The target is DinI from Pasteurellaceae.

Target sequence: MTATIDIRIANMQKMEENKFARMMEIVEQRVGEEFPQTIVRVRKSSSISDINVFGLGKEGKKTVAEFMESLFEEGSAFDELNDEYY

Starting binder sequence: MSEEEERDLILEEELYRKHRERYLRAARDPNSSLSRQIVRAVRRKSIALLIIAPLLMGVDFKELIPSDVPDKVAQRVVKRIFDEAVEVVREAQ

Co-folded model of the target and the binder:
């Protein structure tokens, strides 16, 4: 079975829906690049945000969470969302 | 207000009181991941970073609470504490 990373993100700050969808696409792209042999799904959550990992062993969730933290620390991946251009 | 709504509010208040100090202490600690995430989000004025930072807090919070806590209650606690954590960081700037 192929490993799976499922990330659910709540729109807690009421981000405009097109920008929120784009943010989810960026997360999906970057997680897929870091974990290329996994199935990655990023979806909107109607409640709490969560990370569910299957098939990467008992440390899989921690590994993905640490990558998410590094993605946030880089920050530049989300710069397009701060400037309305289109 | 229904009985379900009253039970949810009571549970929310108890979880908030039990866990608030842990996260606010982290927010005040410049070496913590939470503090650095909030500082970066505030300095960049990034709404996207303010959505992603509480995701990681929410993952941690779900590991600390009983699994039968409704997700909507957990979310309200996380949002309430995270908003306070942002204010703590802003006041320290």
């Amino acid at each position: 079975m192929t490993a799976t990373i499922d990330i659910r993100i709540a729109n807690m700050q009421k981000m405009e829906e097109n920008k929120f969808a784009r943010m989810m696409e960026i997360v999906e792209q970057r997680v897929g690049e870091e974990f290329p042999q996994t199935i990655v799904r990023v979806r909107k959550s109607s409640s709490i945000s969560d990370i569910n990992v299957f098939g990467l062993g008992k440390e899989g969730k921690k590994t993905v969470a640490e990558f998410m933290e590094s993605l946030f620390e880089e920050g530049s991946a989300f710069d397009e969302l701060n400037d309305e251009y289109y | 207000m229904s009985e379900e709504e009253e039970r949810d509010l009571i549970l929310e208040e108890e979880l908030y009181r039990k866990h608030r100090e842990r996260y606010l202490r982290a927010a005040r600690d410049p070496n913590s991941s939470l503090s650095r995430q909030i500082v970066r989000a505030v300095r960049r004025k990034s709404i996207a970073l303010l959505i992603i930072a509480p995701l990681l807090m929410g993952v941690d919070f779900k590991e600390l609470i009983p699994s039968d806590v409704p997700d909507k209650v957990a979310q309200r606690v996380v949002k309430r504490i995270f908003d306070e954590a942002v204010e703590v960081v802003r006041e320290a700037q």

All structures and changes in binding described here are computed predictions, not laboratory measurements.

## Mutant 1: positions 47, 55 and 71

The starting binder, the first baseline, takes three changes: Ile47 to Phe, Leu55 to Asp and Asp71 to Tyr. Ile47 rests on target Met15, Leu55 on target Ile9, Ser49 and Ile51, and Asp71 on target Ile48.

The mutant ranks far worse and is dropped. It has no reliable placement on the target, so its contacts cannot be read. Burying a charge at position 55 is a plausible cause, though no change is tested alone.

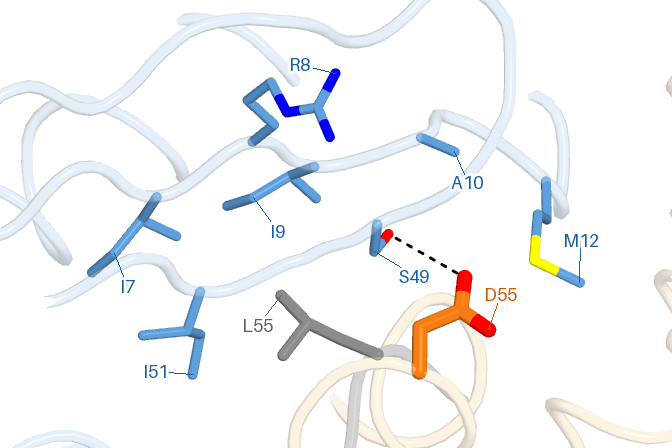
Leu55 to Asp, with the old side chain in gray, the new in orange, and target residues including Ile9, Ser49 and Ile51 in blue. Dashes in these pictures mark polar contacts in a single prediction; the text goes by what most predictions agree on, which may be fewer bonds.

## Mutant 2: position 75

Gln75 to Gly removes a helix 4 side chain that lies against target Met12, Ser47 and Ile48.

Computed binding goes up, and Gly75 joins the baseline. Glycine only grazes those residues, while binder Asp71 gains a salt bridge to target Arg8, and binder Arg44 and Ile47 reach target Gly75 and Tyr85. Losing bulk may let the binder settle more comfortably.

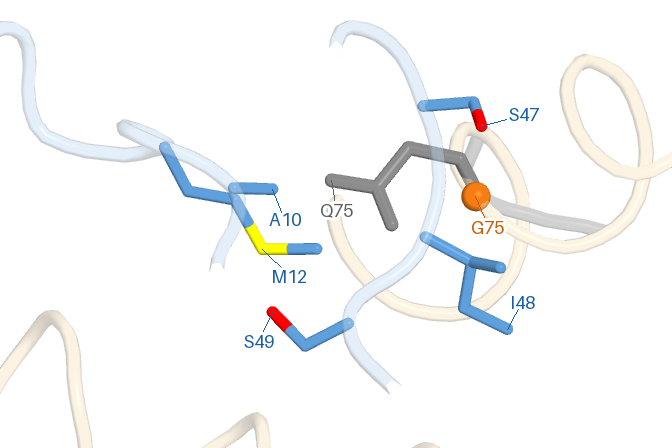
Gln75 to Gly beside target Met12, Ser47 and Ile48.

## Mutant 3: positions 44, 55 and 83

The changes are Arg44 to Leu, Leu55 to Ser and Asp83 to Pro. Arg44 contacts target Glu74, Gly75 and Asp79, Leu55 covers target Ser49, Asp50 and Ile51, and Asp83 brushes target Gln13.

This combination ranks far lower, and the baseline stands. Ser55 hydrogen-bonds to target Ser49, but Leu44 and Pro83 make no lasting contact. Lost hydrophobic packing, a lost salt bridge and a proline in helix 4 could each contribute.

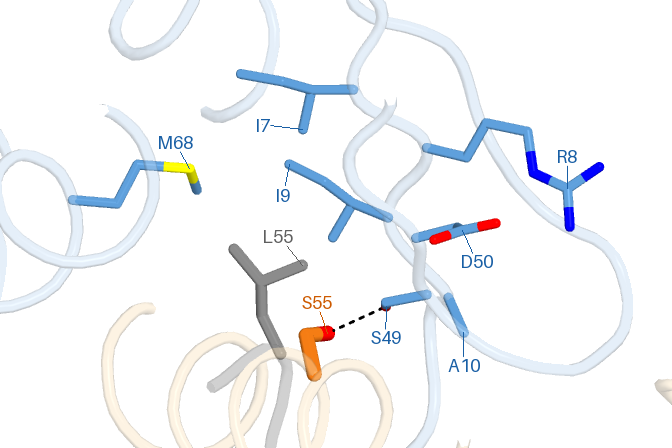
Leu55 to Ser near target Ile9, Ser49 and Asp50.

## Mutant 4: positions 37, 40 and 62

Gln37 to Tyr and Arg40 to Asn in helix 2 accompany Lys62 to His in helix 3. Gln37 skims target Glu69 and Phe72, Arg40 holds target Glu73, and Lys62 pairs with target Asp50.

The set is predicted to weaken binding and is discarded. Tyr37 adds packing and Asn40 hydrogen-bonds to the target backbone, but His62 lacks the salt bridge. That loss may outweigh the gains.

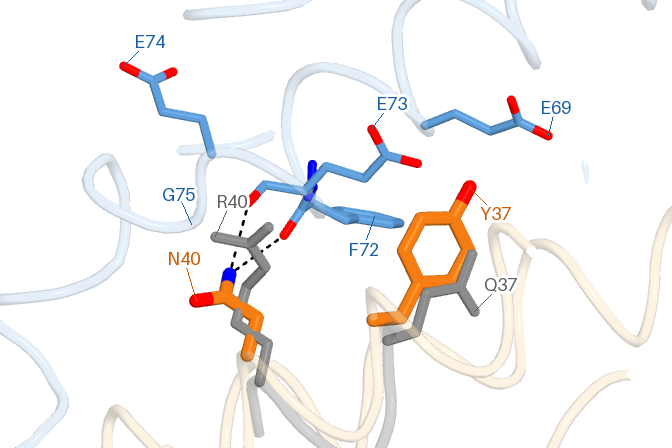
Arg40 to Asn and Gln37 to Tyr opposite target Glu69, Phe72 and Glu73.

## Mutant 5: position 59

Val59 to Glu replaces a helix 3 residue seated on target Asp50 and Ile51.

The modelled interaction gets weaker, so valine stays. Glu59 forms a salt bridge with target Lys61 but leaves the strand that valine covered. The ion pair apparently does not repay the lost packing.

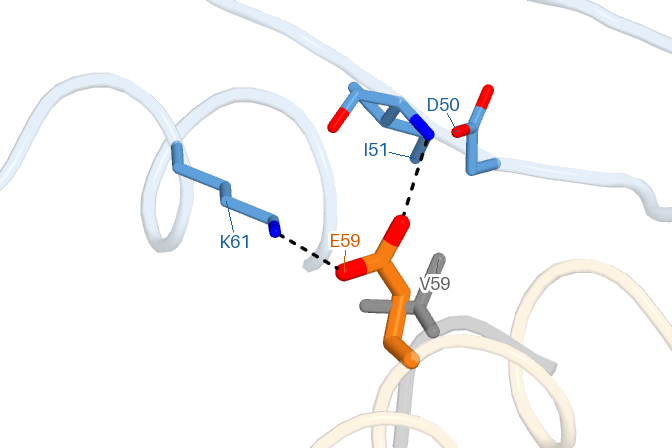
Val59 to Glu with target Asp50, Ile51 and Lys61.

## Mutant 6: position 49

Leu49 to Val shortens a helix 3 side chain that leans on target Phe78.

The mutant ranks higher and becomes the baseline. Val49 only brushes target Phe72, but binder Ala48, Ile51 and Ile52 gain contacts with target Phe78, Phe72 and Met68, respectively. The benefit may come from these neighbours repacking.

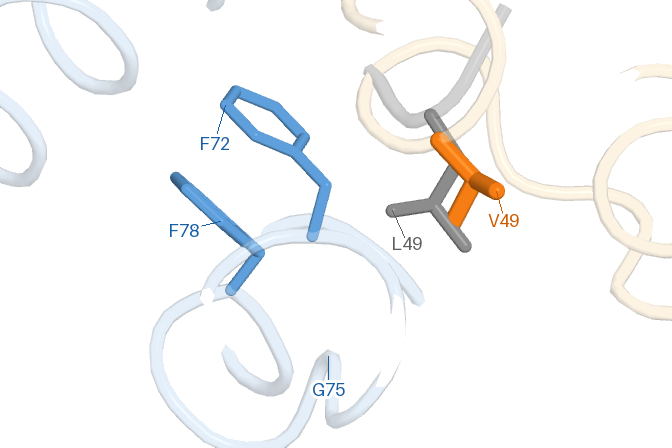
Leu49 to Val near target Phe72 and Phe78.

## Mutant 7: position 63

Glu63 to Gln neutralizes a helix 3 residue that forms a salt bridge with target Lys61.

Computed binding is about the same, and the baseline keeps glutamate. Gln63 makes only faint contact with the lysine. The bridge seems to add little, perhaps because water competes for both charges.

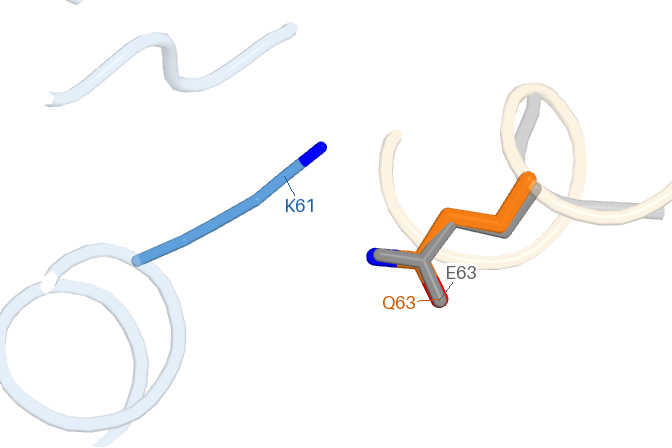
Glu63 to Gln facing target Lys61.

## Mutant 8: positions 42 and 45

Val42 to Leu is paired with Lys45 to Gly. Val42, in helix 2, has no stable target contact, and Lys45, in the following loop, grazes target Tyr85.

The pair ranks worse and is left behind. Neither new residue engages the target, and binder Ile51 loses target Met23 and Phe72. Altered internal packing or a looser loop might shift helix 3.

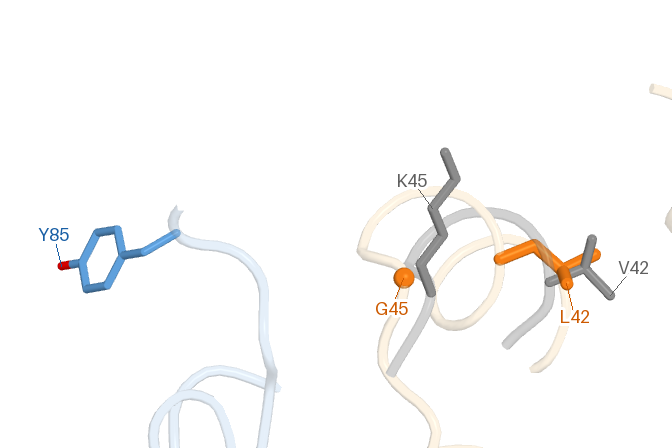
Lys45 to Gly and Val42 to Leu, with target Tyr85.

## Mutant 9: positions 40, 52 and 58

This mutant combines Arg40 to Lys, Ile52 to Val and Gly58 to Gln. Arg40 contacts target Glu73, Ile52 sits on target Met68, Glu69 and Phe72, and Gly58 skims target Ile48 and Ser49.

The ranking hardly moves, and nothing is adopted. Lys40 pairs with target Glu73, Val52 retains only Phe72, and Gln58 meets target Met12 and Ile48 while hydrogen-bonding to Ser49. Gains and losses may cancel.

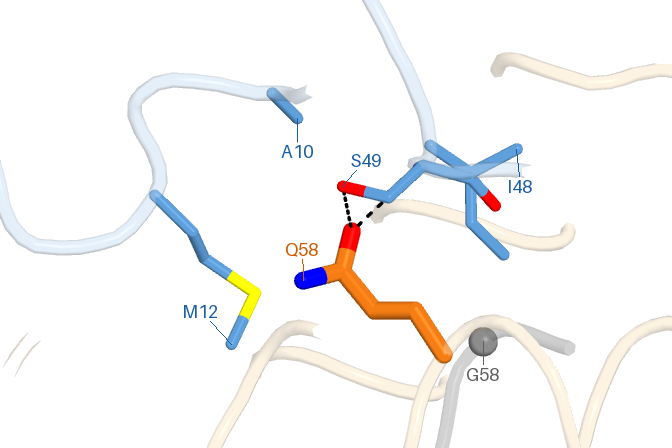
Gly58 to Gln among target Met12, Ile48 and Ser49.

## Mutant 10: position 52

Ile52 to Trp enlarges the helix 3 residue facing target Met68, Glu69 and Phe72.

Computed binding goes down, so isoleucine remains. Trp52 keeps the same partners, but binder Leu55 loses target Ile51 and binder Leu56 loses target Glu69. The large ring probably props the helix away.

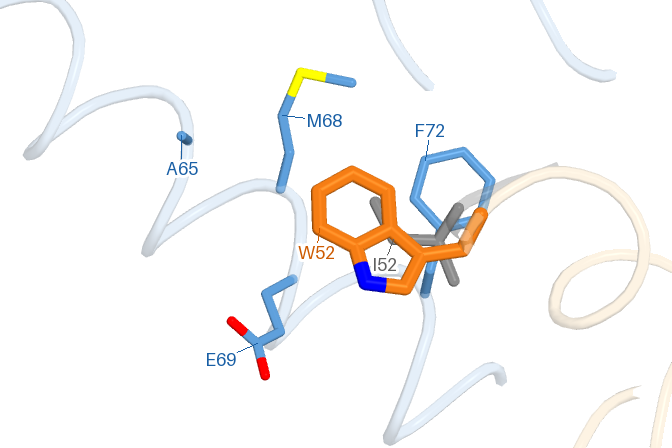
Ile52 to Trp against target Met68, Glu69 and Phe72.

## Mutant 11: positions 46 and 82

Ser46 to Met comes with Phe82 to Glu. The loop serine hydrogen-bonds to target Asn82, and the helix 4 phenylalanine rests on target Gln13.

Together they rank lower and are not kept. Met46 loses the hydrogen bond, Glu82 makes one to Gln13, and binder Leu55 slips off target Ile9 and Ile51. Either change could disturb the seating of helix 3.

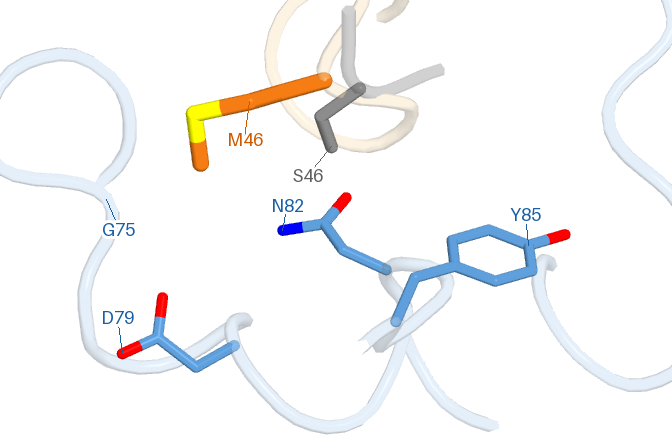
Ser46 to Met near target Gly75 and Asn82.

## Mutant 12: positions 37, 45 and 58

Here the changes are Gln37 to Asn, Lys45 to Gly and Gly58 to Ala. Gln37 hydrogen-bonds to target Glu69 and Glu73. Lys45 lightly touches target Tyr85, as Gly58 does target Ile48 and Ser49.

Predicted binding holds roughly level, leaving the baseline unchanged. Asn37 loses its hydrogen bonds, Gly45 grazes target Asn82, and Ala58 sits more fully on Ile48 and Ser49, possibly compensating.

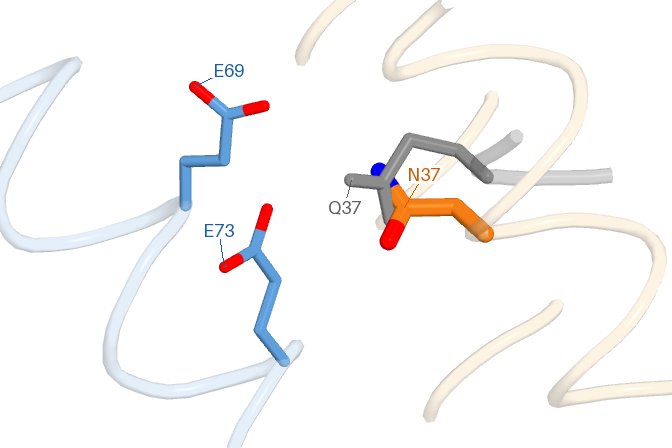
Gln37 to Asn beside target Glu69 and Glu73.

## Mutant 13: position 56

Leu56 to Tyr alters a helix 3 residue lying against target Glu69.

The modelled interaction gets much weaker, and leucine is retained. Tyr56 still meets Glu69, while binder Leu55 loses target Ile9. The ring may be too bulky, but the contacts do not explain so large a drop.

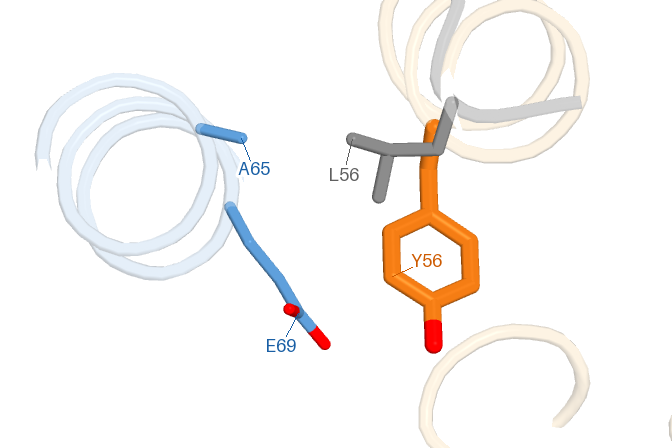
Leu56 to Tyr with target Ala65 and Glu69.

## Mutant 14: position 59

Val59 to Lys puts a positive charge where valine covers target Asp50 and Ile51.

Computed binding falls sharply, and the baseline stands. Lys59 lies against target Ile51, Lys61 and Ala65. Since both charges fare poorly here, the site likely prefers a compact nonpolar group, and repulsion from Lys61 may add to the cost.

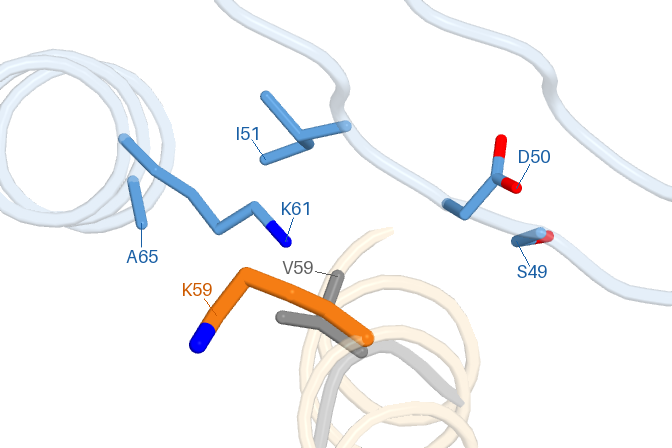
Val59 to Lys among target Asp50, Ile51, Lys61 and Ala65.

## Mutant 15: position 46

Ser46 to Leu removes the loop hydroxyl at a residue hydrogen-bonded to target Asn82.

This mutant ranks far worse and is set aside. Leu46 touches Asn82 without the bond, and binder Ile51 and Ile52 lose target Phe72 and Glu69. Taken with the methionine mutant, this suggests that the loop needs a small polar residue.

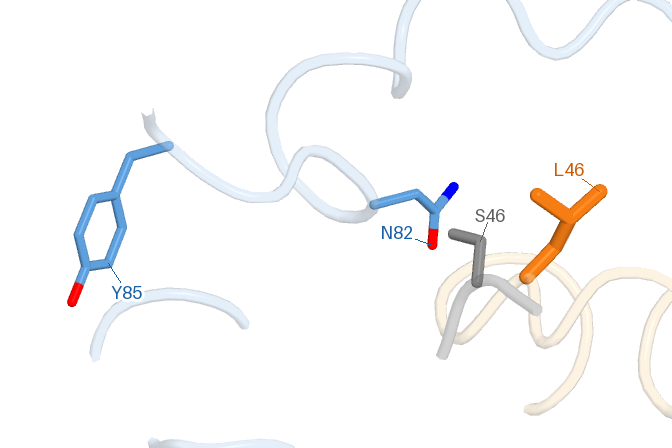
Ser46 to Leu beside target Asn82 and Tyr85.

## Mutant 16: positions 54 and 58

Pro54 to Ile and Gly58 to Ser both fall in helix 3. Pro54 just reaches target Met12, and Gly58 skims target Ile48 and Ser49.

The pair is predicted to strengthen binding greatly, and both enter the baseline. Ile54 and Ser58 turn those light touches into packing, and binder Lys45 gains a backbone hydrogen bond with target Tyr85. Replacing proline and glycine may also steady the helix, though the share of each change is unknown.

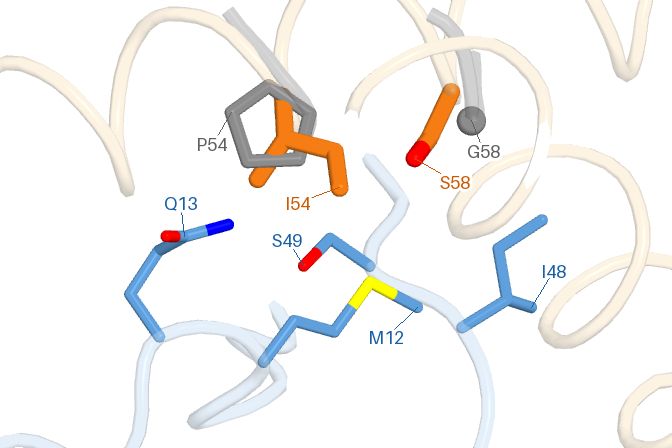
Gly58 to Ser and Pro54 to Ile against target Met12, Ile48 and Ser49.

## Mutant 17: position 37

Gln37 to Glu charges a helix 2 residue that hydrogen-bonds to target Glu69 and rests on target Phe72.

The mutant ranks about the same, so glutamine stays. Glu37 keeps the Phe72 contact but sits near the like charge of Glu69. New packing of binder Ile52 on Phe72 may offset any repulsion.

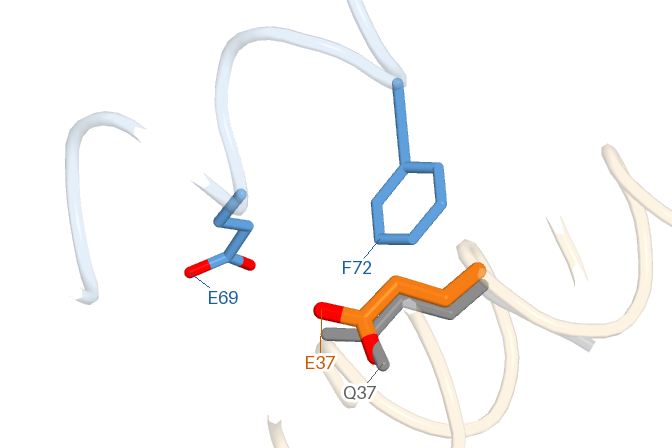
Gln37 to Glu near target Glu69 and Phe72.

## Mutant 18: positions 36, 49 and 71

Arg36 to Lys and Asp71 to Ser accompany the reversal Val49 to Leu. Arg36 grazes target Phe72, Val49 rests on that ring, and Asp71 lies against target Ile48.

The modelled interaction gets stronger, and all three are kept. Leu49 spans target Phe72 and Phe78, binder Ile52 and Ala53 also meet Phe72, and Lys36 and Ser71 make little or no contact. Fuller hydrophobic packing may help, but leucine cannot take sole credit, since valine ranked higher on an earlier baseline.

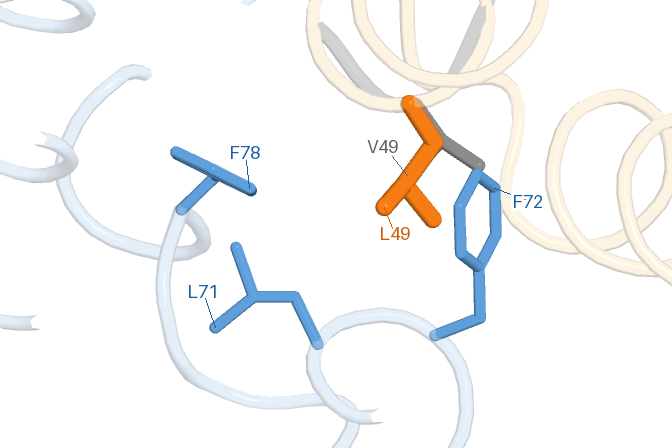
Val49 to Leu with target Leu71, Phe72 and Phe78.

## Overall ranking and design advice

Mutant 18 is the best design and ranks far better than the start. It carries Arg36 to Lys, Pro54 to Ile, Gly58 to Ser, Asp71 to Ser and Gln75 to Gly, and its interface is confidently predicted.

Final binder sequence: MSEEEERDLILEEELYRKHRERYLRAARDPNSSLSKQIVRAVRRKSIALLIIAILLMSVDFKELIPSDVPSKVAGRVVKRIFDEAVEVVREAQ

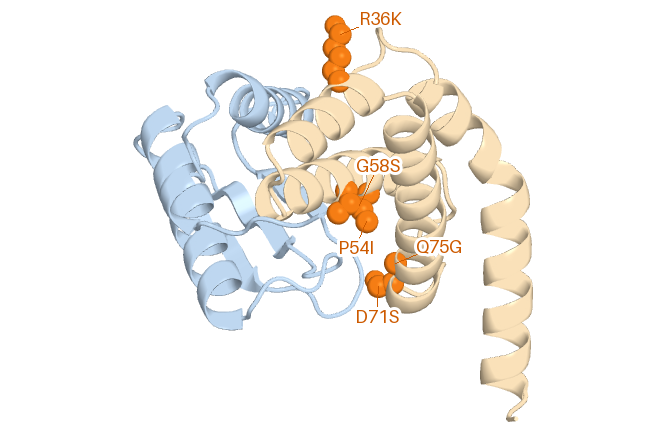
The final complex, with the target in pale blue, the binder in pale orange and side chains that differ from the start as orange spheres.

The predictions favor a closely fitted hydrophobic face on helix 3. Binder Ile47 and Ile51 cover the region around target Gln13 and Met15, with Ile51 extending to target Phe20 and Met23. Binder Ala48, Leu49, Ile52 and Ala53 gather around target Phe72 and Phe78. Further along, binder Leu55 and Val59 cover the target strands at Ile9 and Ile51, and binder Leu56 meets the target helix at Met68 and Glu69. These positions suit aliphatic side chains, with the preferred size at 49 apparently depending on context.

Around that face, the predictions favor binder Ile54 together with Ser58, a small polar residue at 46 and glycine at 75. Binder Lys62 retains its salt bridge to target Asp50, while positions 37 and 63 accept either glutamine or glutamate. The changes to avoid are charges at 59, large aromatics at 52 or 56, bulky nonpolar residues at 46 and, judging only from combined changes, polar replacements for Leu55.